User: The target is a DUF6915 domain-containing protein.

Target sequence: MSHCYYHALSSVKRWGGEAEDYLPLHQWFDESKKIVADPRHRSLRHHAEGIFMLETVFGVTIRNADGRDIPVRLIGEQHVQEDLGRIPSFADWARLIQPMPWILRGNPAGSPGLDPDVENMCRVAPATQL

Starting nanobody: AVQLQASGGGFVQPGGSLRLSCAASGFLKYGTYRGWFRQAPGKEREFVSAIGLYSGSTYYADSVKGRFTISRDNSKNTVYLQMNSLRAEDTATYYCAAANQLIDIRRGRNVYWGQGTQVTVSS

In silico complex, binder last:
Amino acid sequence: MSHCYYHALSSVKRWGGEAEDYLPLHQWFDESKKIVADPRHRSLRHHAEGIFMLETVFGVTIRNADGRDIPVRLIGEQHVQEDLGRIPSFADWARLIQPMPWILRGNPAGSPGLDPDVENMCRVAPATQL
Amino acid sequence: AVQLQASGGGFVQPGGSLRLSCAASGFLKYGTYRGWFRQAPGKEREFVSAIGLYSGSTYYADSVKGRFTISRDNSKNTVYLQMNSLRAEDTATYYCAAANQLIDIRRGRNVYWGQGTQVTVSS
């Protein structure tokens, strides 16, 4: 893919090694093109949370062909910065999504909820979520 | 289903030549390095050669430098190992492999393995 190849060459310029070392990481960001064939596909992975997910897929570092350990986060930041000129959060992307009725299903104000004990089992604590 | 298929093995006299092929198919989504390993009976699998699919950079074990040549045909998603000046010690099952990092392909770690093809150099 020619766009991802330019990102990989930019990675080589920054950190050495070969394009092969970086291309899988850059390709990962653009896989959502299979779902949405225009730049809006970037809403799925081009954000700070997507960069953290890149680390869960590829590890915290990769070792390039020159034997140098390169932080995967830096490669992710490079990709998103090169594509968008900034690194938004997913929340920044989400604010652009119109709150359609089906998005709000099950969460209207004042609606009866699940048993609090059951809901607490599914809760993710914001302060420890990174 | 097998994602890497090695072929081209056989019997050959010392000094002879063989060409191995490794075709990739299916969901082998990541694997920007391709390589060859071999395993003789009773021995550990050892690195033979590798190639970067985009740069074309090639890498060889010392034991095969000057005799073996790795190449690629990206239009067929296939890599080749041309083996010349074959010796009895080259007798082994040859495996093709894919990895995302050169160190992984050289060490045989975090590698996707293909089925092997037998090479026998009869003395």
């Amino acid at each position: 893919m020619s766009h991802c190849y330019y990102h990989a060459l930019s990675s080589v310029k920054r950190w050495g090694g070969e394009a092969e070392d970086y291309l899988p990481l850059h390709q990962w960001f653009d896989e959502s093109k299979k779902i949405v064939a225009d730049p809006r596909h970037r809403s799925l992975r081009h954000h700070a949370e997507g960069i953290f997910m890149l680390e869960t897929v590829f590890g915290v570092t990769i070792r390039n062909a020159d034997g140098r350990d390169i932080p995967v986060r830096l490669i992710g930041e490079q990709h998103v910065q090169e594509d968008l000129g900034r690194i938004p959060s997913f929340a920044d992307w989400a604010r652009l999504i119109q709150p359609m009725p089906w998005i709000l299903r099950g969460n209207p104000a004042g609606s009866p909820g699940l048993d609090p004990d059951v809901e607490n089992m599914c809760r993710v604590a914001p302060a420890t979520q990174l | 289903a097998v994602q890497l298929q090695a072929s081209g093995g056989g019997f050959v006299q010392p000094g002879g030549s063989l060409r191995l092929s490794c075709a990739a198919s299916g969901f082998l989504k990541y694997g920007t390095y391709r390589g060859w390993f071999r395993q003789a009976p009773g021995k550990e699998r050892e690195f033979v050669s590798a190639i970067g699919l985009y740069s074309g950079s090639t890498y060889y074990a010392d034991s095969v430098k000057g005799r073996f040549t790795i190449s690629r045909d990206n239009s067929k998603n296939t890599v080749y190992l041309q083996m010349n000046s074959l010796r009895a010690e080259d007798t082994a099952t040859y495996y093709c492999a894919a990895a995302n990092q050169l160190i992984d392909i050289r060490r045989g770690r975090n590698v996707y393995w293909g089925q092997g093809t037998q090479v026998t150099v009869s003395s």

All structures and effects on binding here are a prediction model's presumably reasonable guesses, not measurements.

Numbering each chain sequentially, what does Y33R in the binder's CDR1 do?

Reply: This variant is predicted to bind more tightly and becomes the reference, the design on which further replacements are made. The binder's Tyr33 lies against the target's Glu20 and hydrogen-bonds to Asp21. Arg33 keeps the Glu20 contact and forms salt bridges with both Glu18 and Asp21. Its broad, positively charged tip probably suits this acidic cluster well enough to outweigh losses elsewhere: binder Tyr30 lets go of target Pro24 and Glu31, and binder Ile103 leaves target Arg63.

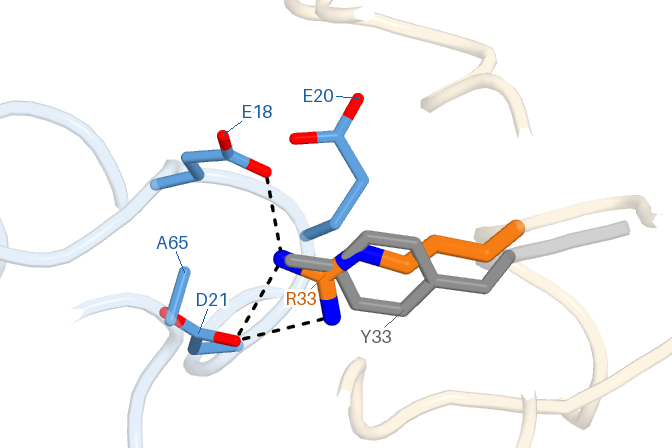
Y33R is shown with the old side chain in gray, the new one in orange and target Glu18, Glu20 and Asp21 in blue. In every panel, a dashed line is a polar contact in that particular model; the text goes by what most predictions agree on, which may be fewer bonds.

User: What about R106Y in CDR3?

Reply: Predicted binding is essentially unchanged, so the reference keeps Arg106. Neither side chain has a lasting contact with the target. Elsewhere, binder Tyr30 settles against target Pro24 and Phe58, while binder Arg107 comes near the target's similarly charged Arg63, with no evident net effect.

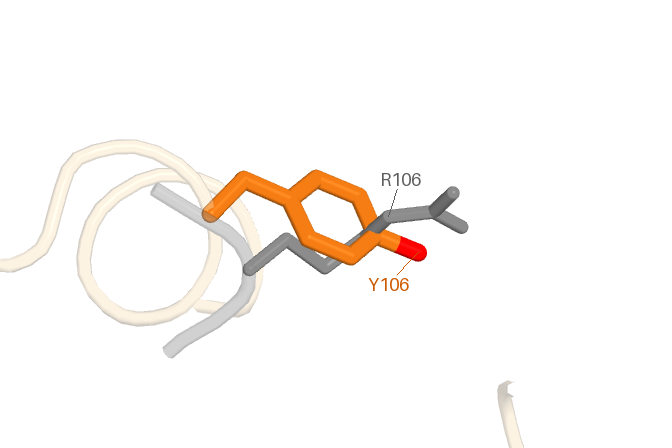
R106Y is shown with no target residue near enough to draw.

User: How does G52R in CDR2 fare?

Reply: It is predicted to bind far more weakly. The binder's Gly52 only grazes target Glu20, and with arginine there the nanobody has no reliable placement. Although the nearby target surface is acidic, there may simply be no room for a long side chain where glycine has none.

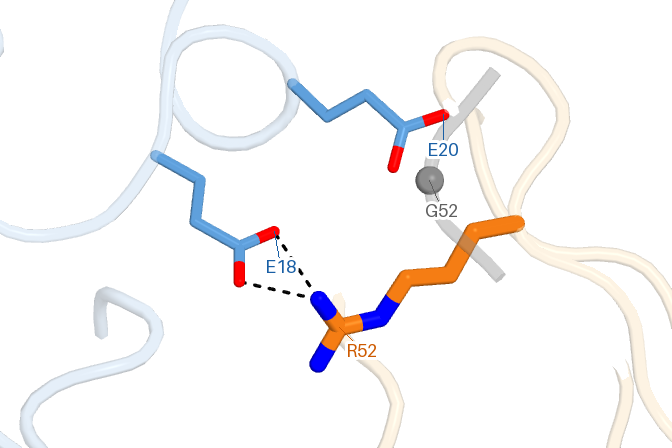
G52R is shown beside target Glu18 and Glu20.

User: And T32V together with R33Y, both in CDR1?

Reply: Predicted binding is greatly reduced. In the reference, Thr32 hydrogen-bonds to the backbone of target Glu20 and rests against Glu20, Leu23 and Pro24. Valine has a similar shape but lacks the hydroxyl, while returning to Tyr33 gives up the salt bridges. The modelled complex is uncertain, and the valine's own effect cannot be read from this pair.

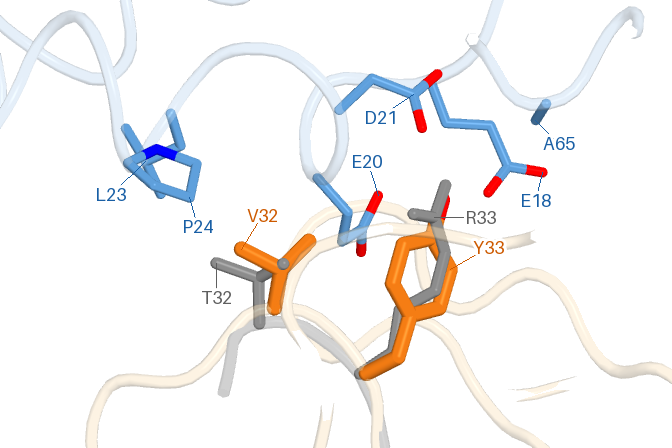
T32V and R33Y are laid onto the reference pose near target Glu18, Glu20, Asp21, Leu23 and Pro24.

User: What happens with Y54R in CDR2?

Reply: The variant is predicted to bind much more weakly. Binder Tyr54 lies against target Glu20 and Leu23, and its backbone hydrogen-bonds to Glu20. Arginine could in principle keep that backbone bond, yet no dependable binding arrangement emerges. A flexible, charged chain is probably a poor substitute for a flat ring against the leucine.

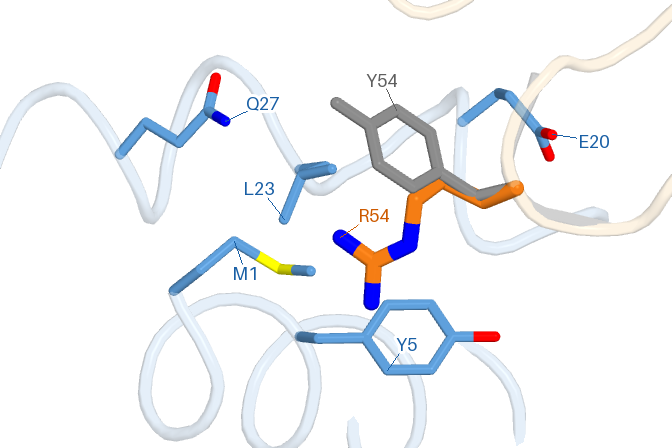
Y54R is laid onto the reference pose near target Tyr5, Glu20 and Leu23.

User: What does R33K do?

Reply: It sharply reduces predicted binding. Lysine retains the positive charge, but the binder's position on the target becomes uncertain, so charge alone appears insufficient. Arginine reaches farther and spreads several hydrogen-bond donors over a flat guanidinium group, which may be what lets it engage target Glu18 and Asp21 at once.

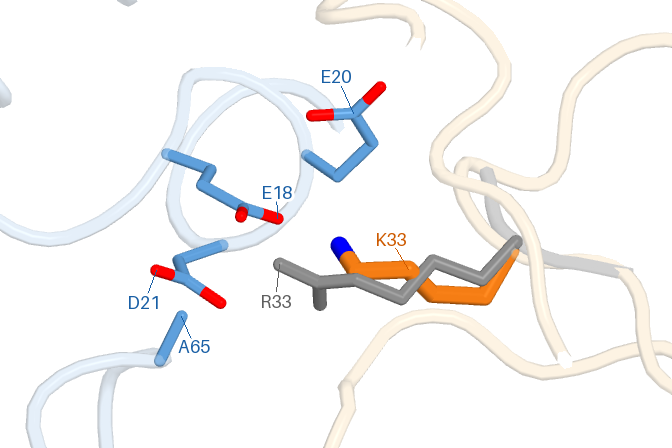
R33K is superimposed on the reference pose beside target Glu18, Glu20 and Asp21.

User: How about R33A with L102R in CDR3?

Reply: This pair is predicted to bind far more weakly, with no trustworthy docking position. Alanine cannot make Arg33's salt bridges, and the other replacement puts a charge where binder Leu102 meets the target's nonpolar Ala65. Losing Arg33 could be explanation enough, so the cost of Arg102 remains unknown.

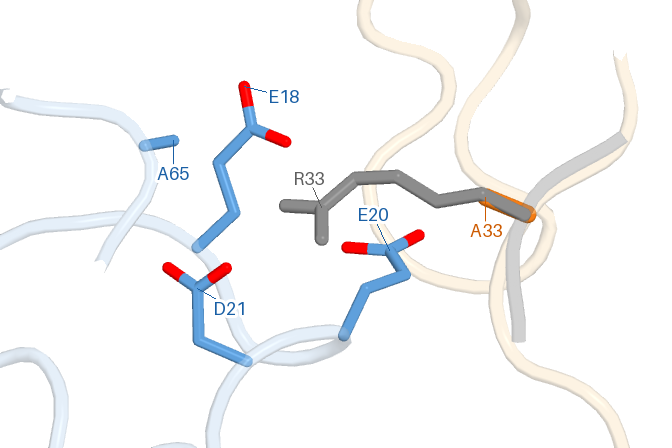
R33A is laid onto the reference pose near target Glu18, Glu20, Asp21 and Ala65.

User: What comes of Y54H and S55F in CDR2?

Reply: Predicted binding is heavily reduced. The binder's Tyr54 and Ser55 both hydrogen-bond to target Glu20 through their backbones, and the serine side chain bonds to it as well. Phenylalanine removes that hydroxyl and adds bulk, while histidine offers a smaller ring to target Leu23. Either might disturb the loop's hold on Glu20, but the new geometry is too uncertain to tell.

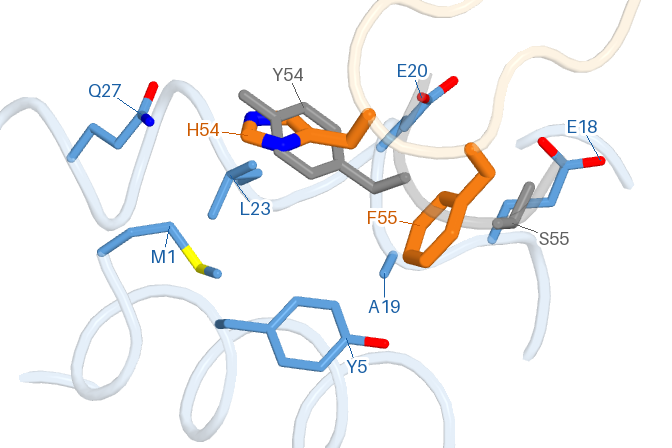
Y54H and S55F are shown with target Tyr5, Glu18, Glu20 and Leu23.

User: And T32H in CDR1 with A99G in CDR3?

Reply: Predicted binding is improved, and both replacements join Arg33 in the reference. Like threonine, His32 sits against target Glu20, Leu23 and Pro24, but it trades the hydrogen bond to Glu20's backbone for one to Gln27. Binder Tyr30 regains its hydrogen bond to target Glu31, while binder Tyr54 stops leaning on Glu20.

Neither alanine nor glycine at binder position 99 makes a consistent target contact, though glycine could alter the loop's flexibility. The gain belongs to the pair, since neither replacement is tested alone.

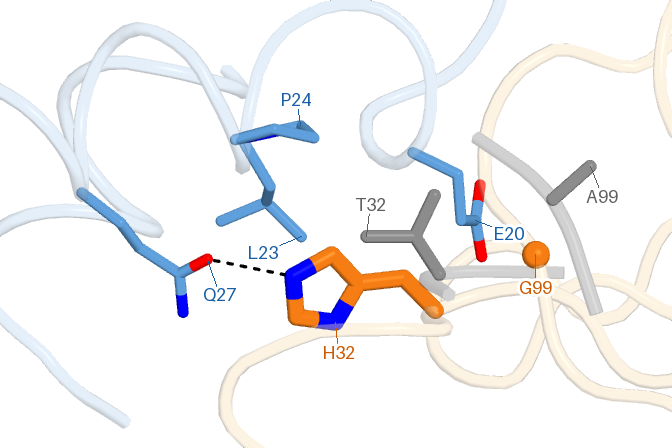
T32H and A99G are shown with target Glu20, Leu23, Pro24 and Gln27.

User: On that reference, what do R33H and Y54V do?

Reply: The variant is predicted to bind much more weakly and cannot be placed with confidence. Histidine is shorter than arginine and mostly neutral, making it an unlikely bridge between target Glu18 and Asp21. Valine removes the Tyr54 ring, which in this reference touches target Met1, Tyr5 and Leu23. Both losses may contribute.

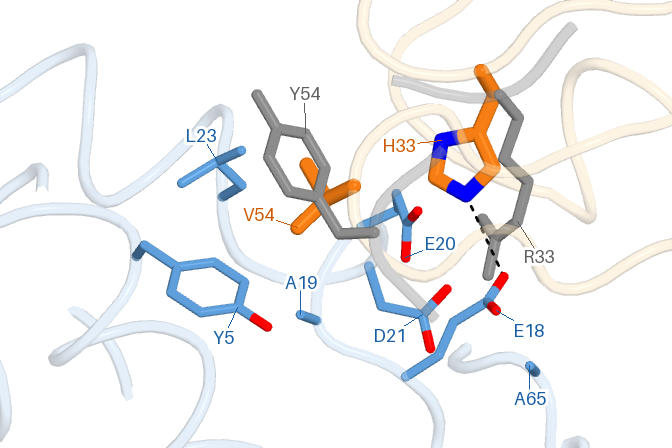
R33H and Y54V are shown among target Tyr5, Glu18, Glu20, Asp21 and Leu23.

User: What about R33I with Y59F in CDR2?

Reply: Here predicted binding is greatly reduced. Binder Tyr59 rests on target Glu18 and hydrogen-bonds to it, which phenylalanine's side chain cannot do. Isoleucine cannot form Arg33's salt bridges, so Glu18 stands to lose polar partners from both loops. No clear pose remains, and the two effects cannot be separated.

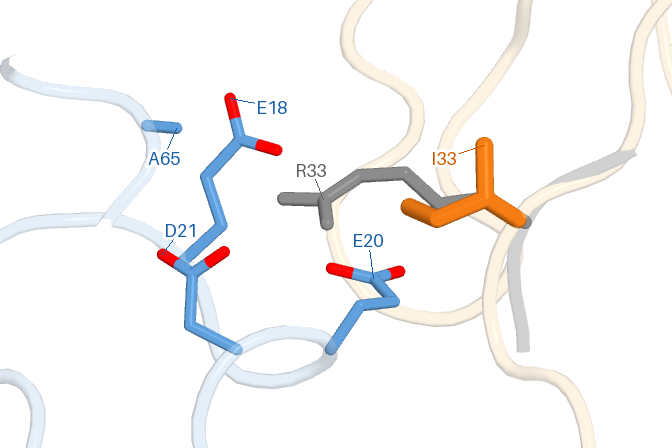
R33I is superimposed on the reference pose near target Glu18, Glu20 and Asp21.

User: How do L53Y in CDR2 and Q101P in CDR3 turn out?

Reply: With these, the nanobody is predicted to bind far more weakly. Tyr53 preserves leucine's backbone hydrogen bond to target Glu20. Gln101, however, bonds to the backbone of target Asp21 in the reference, and Pro101 has no stable contact.

The hydrogen bonds from binder Tyr30 and His32 to target Glu31 and Gln27 also disappear, as does binder Asn100's contact with target Pro24. New contacts with Glu20, from binder Tyr54 and Asn100, do not compensate. Proline may bend CDR3 unfavorably, though the larger Tyr53 could also shift the fit.

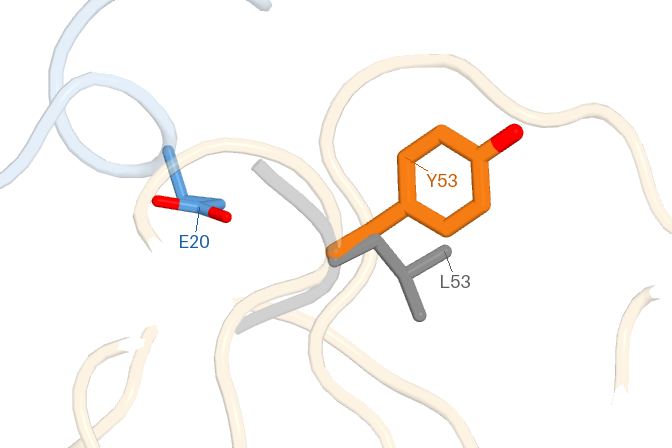
L53Y is shown next to target Glu20.

User: What is the effect of S57W in CDR2 with Q101N?

Reply: Predicted binding is strongly reduced, and the binding arrangement is left in doubt. Binder Ser57 hydrogen-bonds to target Glu18, where a bulky tryptophan may not fit. Asparagine keeps Gln101's amide but is one carbon shorter and might fall short of the target's Asp21 backbone. Either could be responsible.

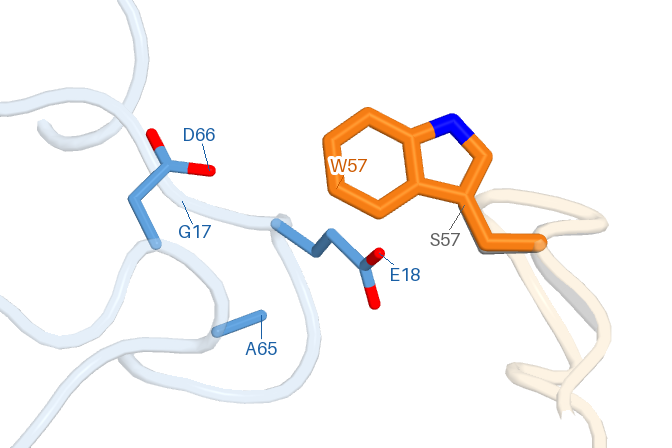
S57W is laid onto the reference pose near target Gly17, Glu18, Ala65 and Asp66.

User: And H32V with N100W in CDR3?

Reply: This variant is predicted to bind far more tightly and becomes the reference. Binder Asn100 rests only on target Pro24, whereas Trp100 spreads across Pro24, Leu25, Phe58 and Ile62 and hydrogen-bonds to the backbone of Glu20 and Asp21. Tryptophan offers a large nonpolar face plus a ring NH, a plausible match for a hydrophobic patch edged by backbone carbonyls.

Val32 keeps only the Glu20 contact, giving up histidine's contacts with target Leu23, Pro24 and Gln27. Binder Tyr54 returns to lie against Glu20, binder Gln101 bonds to the backbone of target Arg63, and binder Tyr30 loses its bond to target Glu31. The contacts suggest a major role for tryptophan, but no variant isolates it.

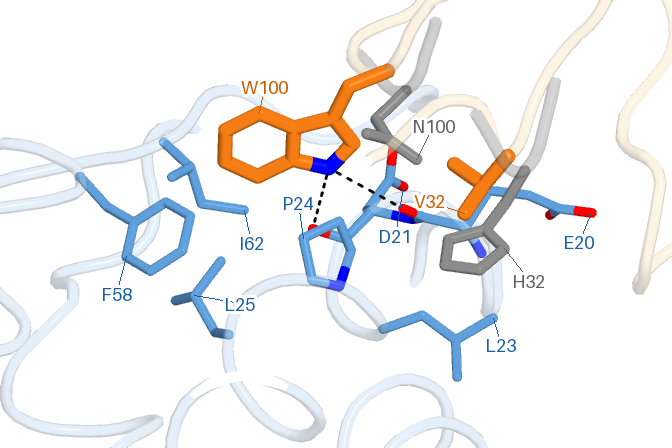
H32V and N100W are shown with target Glu20, Asp21, Pro24, Leu25, Phe58 and Ile62.

User: What does Y30M in CDR1 do?

Reply: It greatly reduces predicted binding. Binder Tyr30 lies against target Pro24 and Phe58, while Met30 finds no lasting contact. Binder Trp100 also loses its hydrogen bonds to the target backbone and its contact with Leu25. The two aromatic residues share a patch, so the tyrosine may help keep the tryptophan seated.

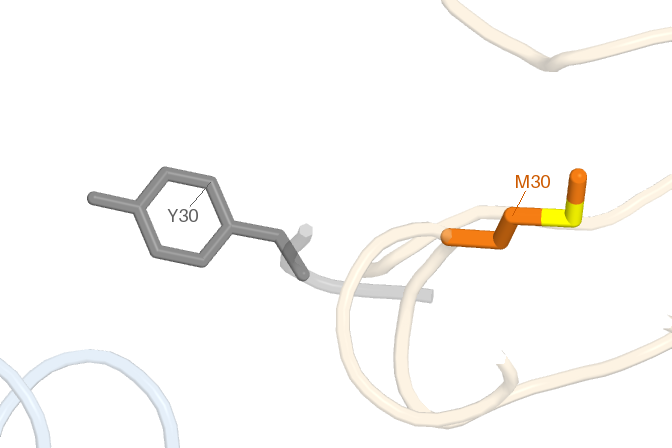
Y30M is shown with the old binder laid onto the new pose and no target residue close enough to draw.

User: How does R33H fare alone?

Reply: It is predicted to bind much more weakly. Arg33 still pairs with target Glu18 and Asp21 in the reference, and histidine yields no convincing complex. Even with Trp100 present, the interface appears to depend on arginine's reach and charge.

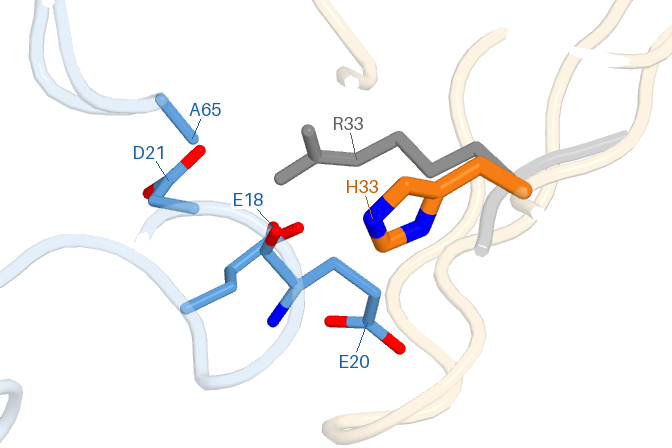
R33H is laid onto the reference pose beside target Glu18, Glu20 and Asp21.

User: What about V32T with R33Y?

Reply: Predicted binding is sharply reduced, so the reference stands. Both replacements restore starting residues, but the pose is too uncertain to say whether their original hydrogen bonds to target Glu20 and Asp21 return. Losing Arg33's salt bridges is the likelier cause, given the single replacements there, though a threonine effect is not excluded.

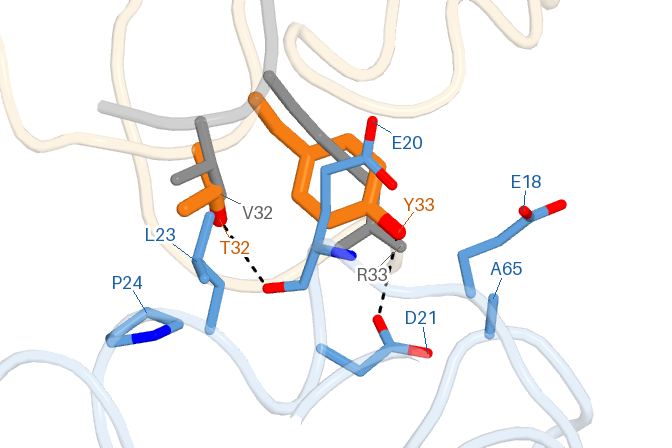
V32T and R33Y are shown with target Glu18, Glu20, Asp21, Leu23 and Pro24.

User: Which design is best overall?

Reply: It carries T32V, Y33R, A99G and N100W relative to the start. It is predicted to bind far more tightly than the starting nanobody, with a confidently modelled interface.

Final sequence: AVQLQASGGGFVQPGGSLRLSCAASGFLKYGVRRGWFRQAPGKEREFVSAIGLYSGSTYYADSVKGRFTISRDNSKNTVYLQMNSLRAEDTATYYCAAGWQLIDIRRGRNVYWGQGTQVTVSS

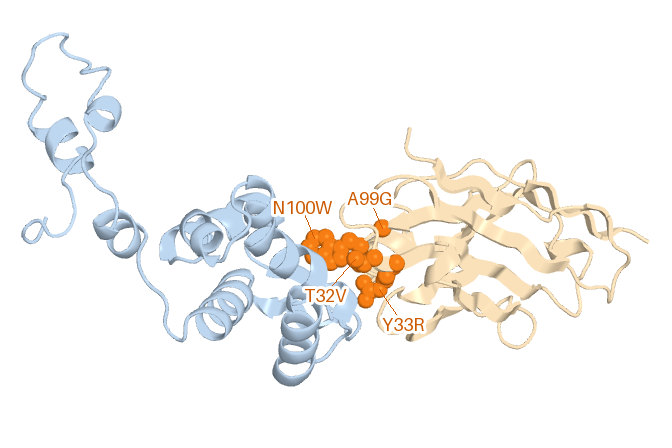
The whole final complex is shown with the target in pale blue, the binder in pale orange and side chains that differ from the start as orange spheres.

User: What does this target want from a binder?

Reply: The predictions favor a binder that covers two neighboring surfaces. At the target's acidic Glu18, Glu20 and Asp21, they favor arginine at binder position 33, supported by CDR2. The backbone of binder residues 53 to 55 and the Ser55 hydroxyl hold Glu20, binder Ser57 and Tyr59 hydrogen-bond to Glu18, and the Tyr54 ring covers target Tyr5 and Leu23.

At the target's nonpolar Pro24, Leu25, Phe58 and Ile62, they favor aromatic side chains, the binder's Trp100 and Tyr30. Around the edges, binder Lys29 pairs with target Glu31, Gln101 bonds to the backbone of target Arg63, and Leu102 touches target Ala65. Binder position 32 accommodates threonine, histidine or valine depending on context, and position 106 seems to matter little.

The predictions argue against replacing Arg33, even with lysine, against arginine at binder positions 52 or 54 despite the nearby acids, and against methionine at 30. Bulky residues at 55 or 57 and proline at 101 also look unfavorable, though that evidence comes only from paired replacements.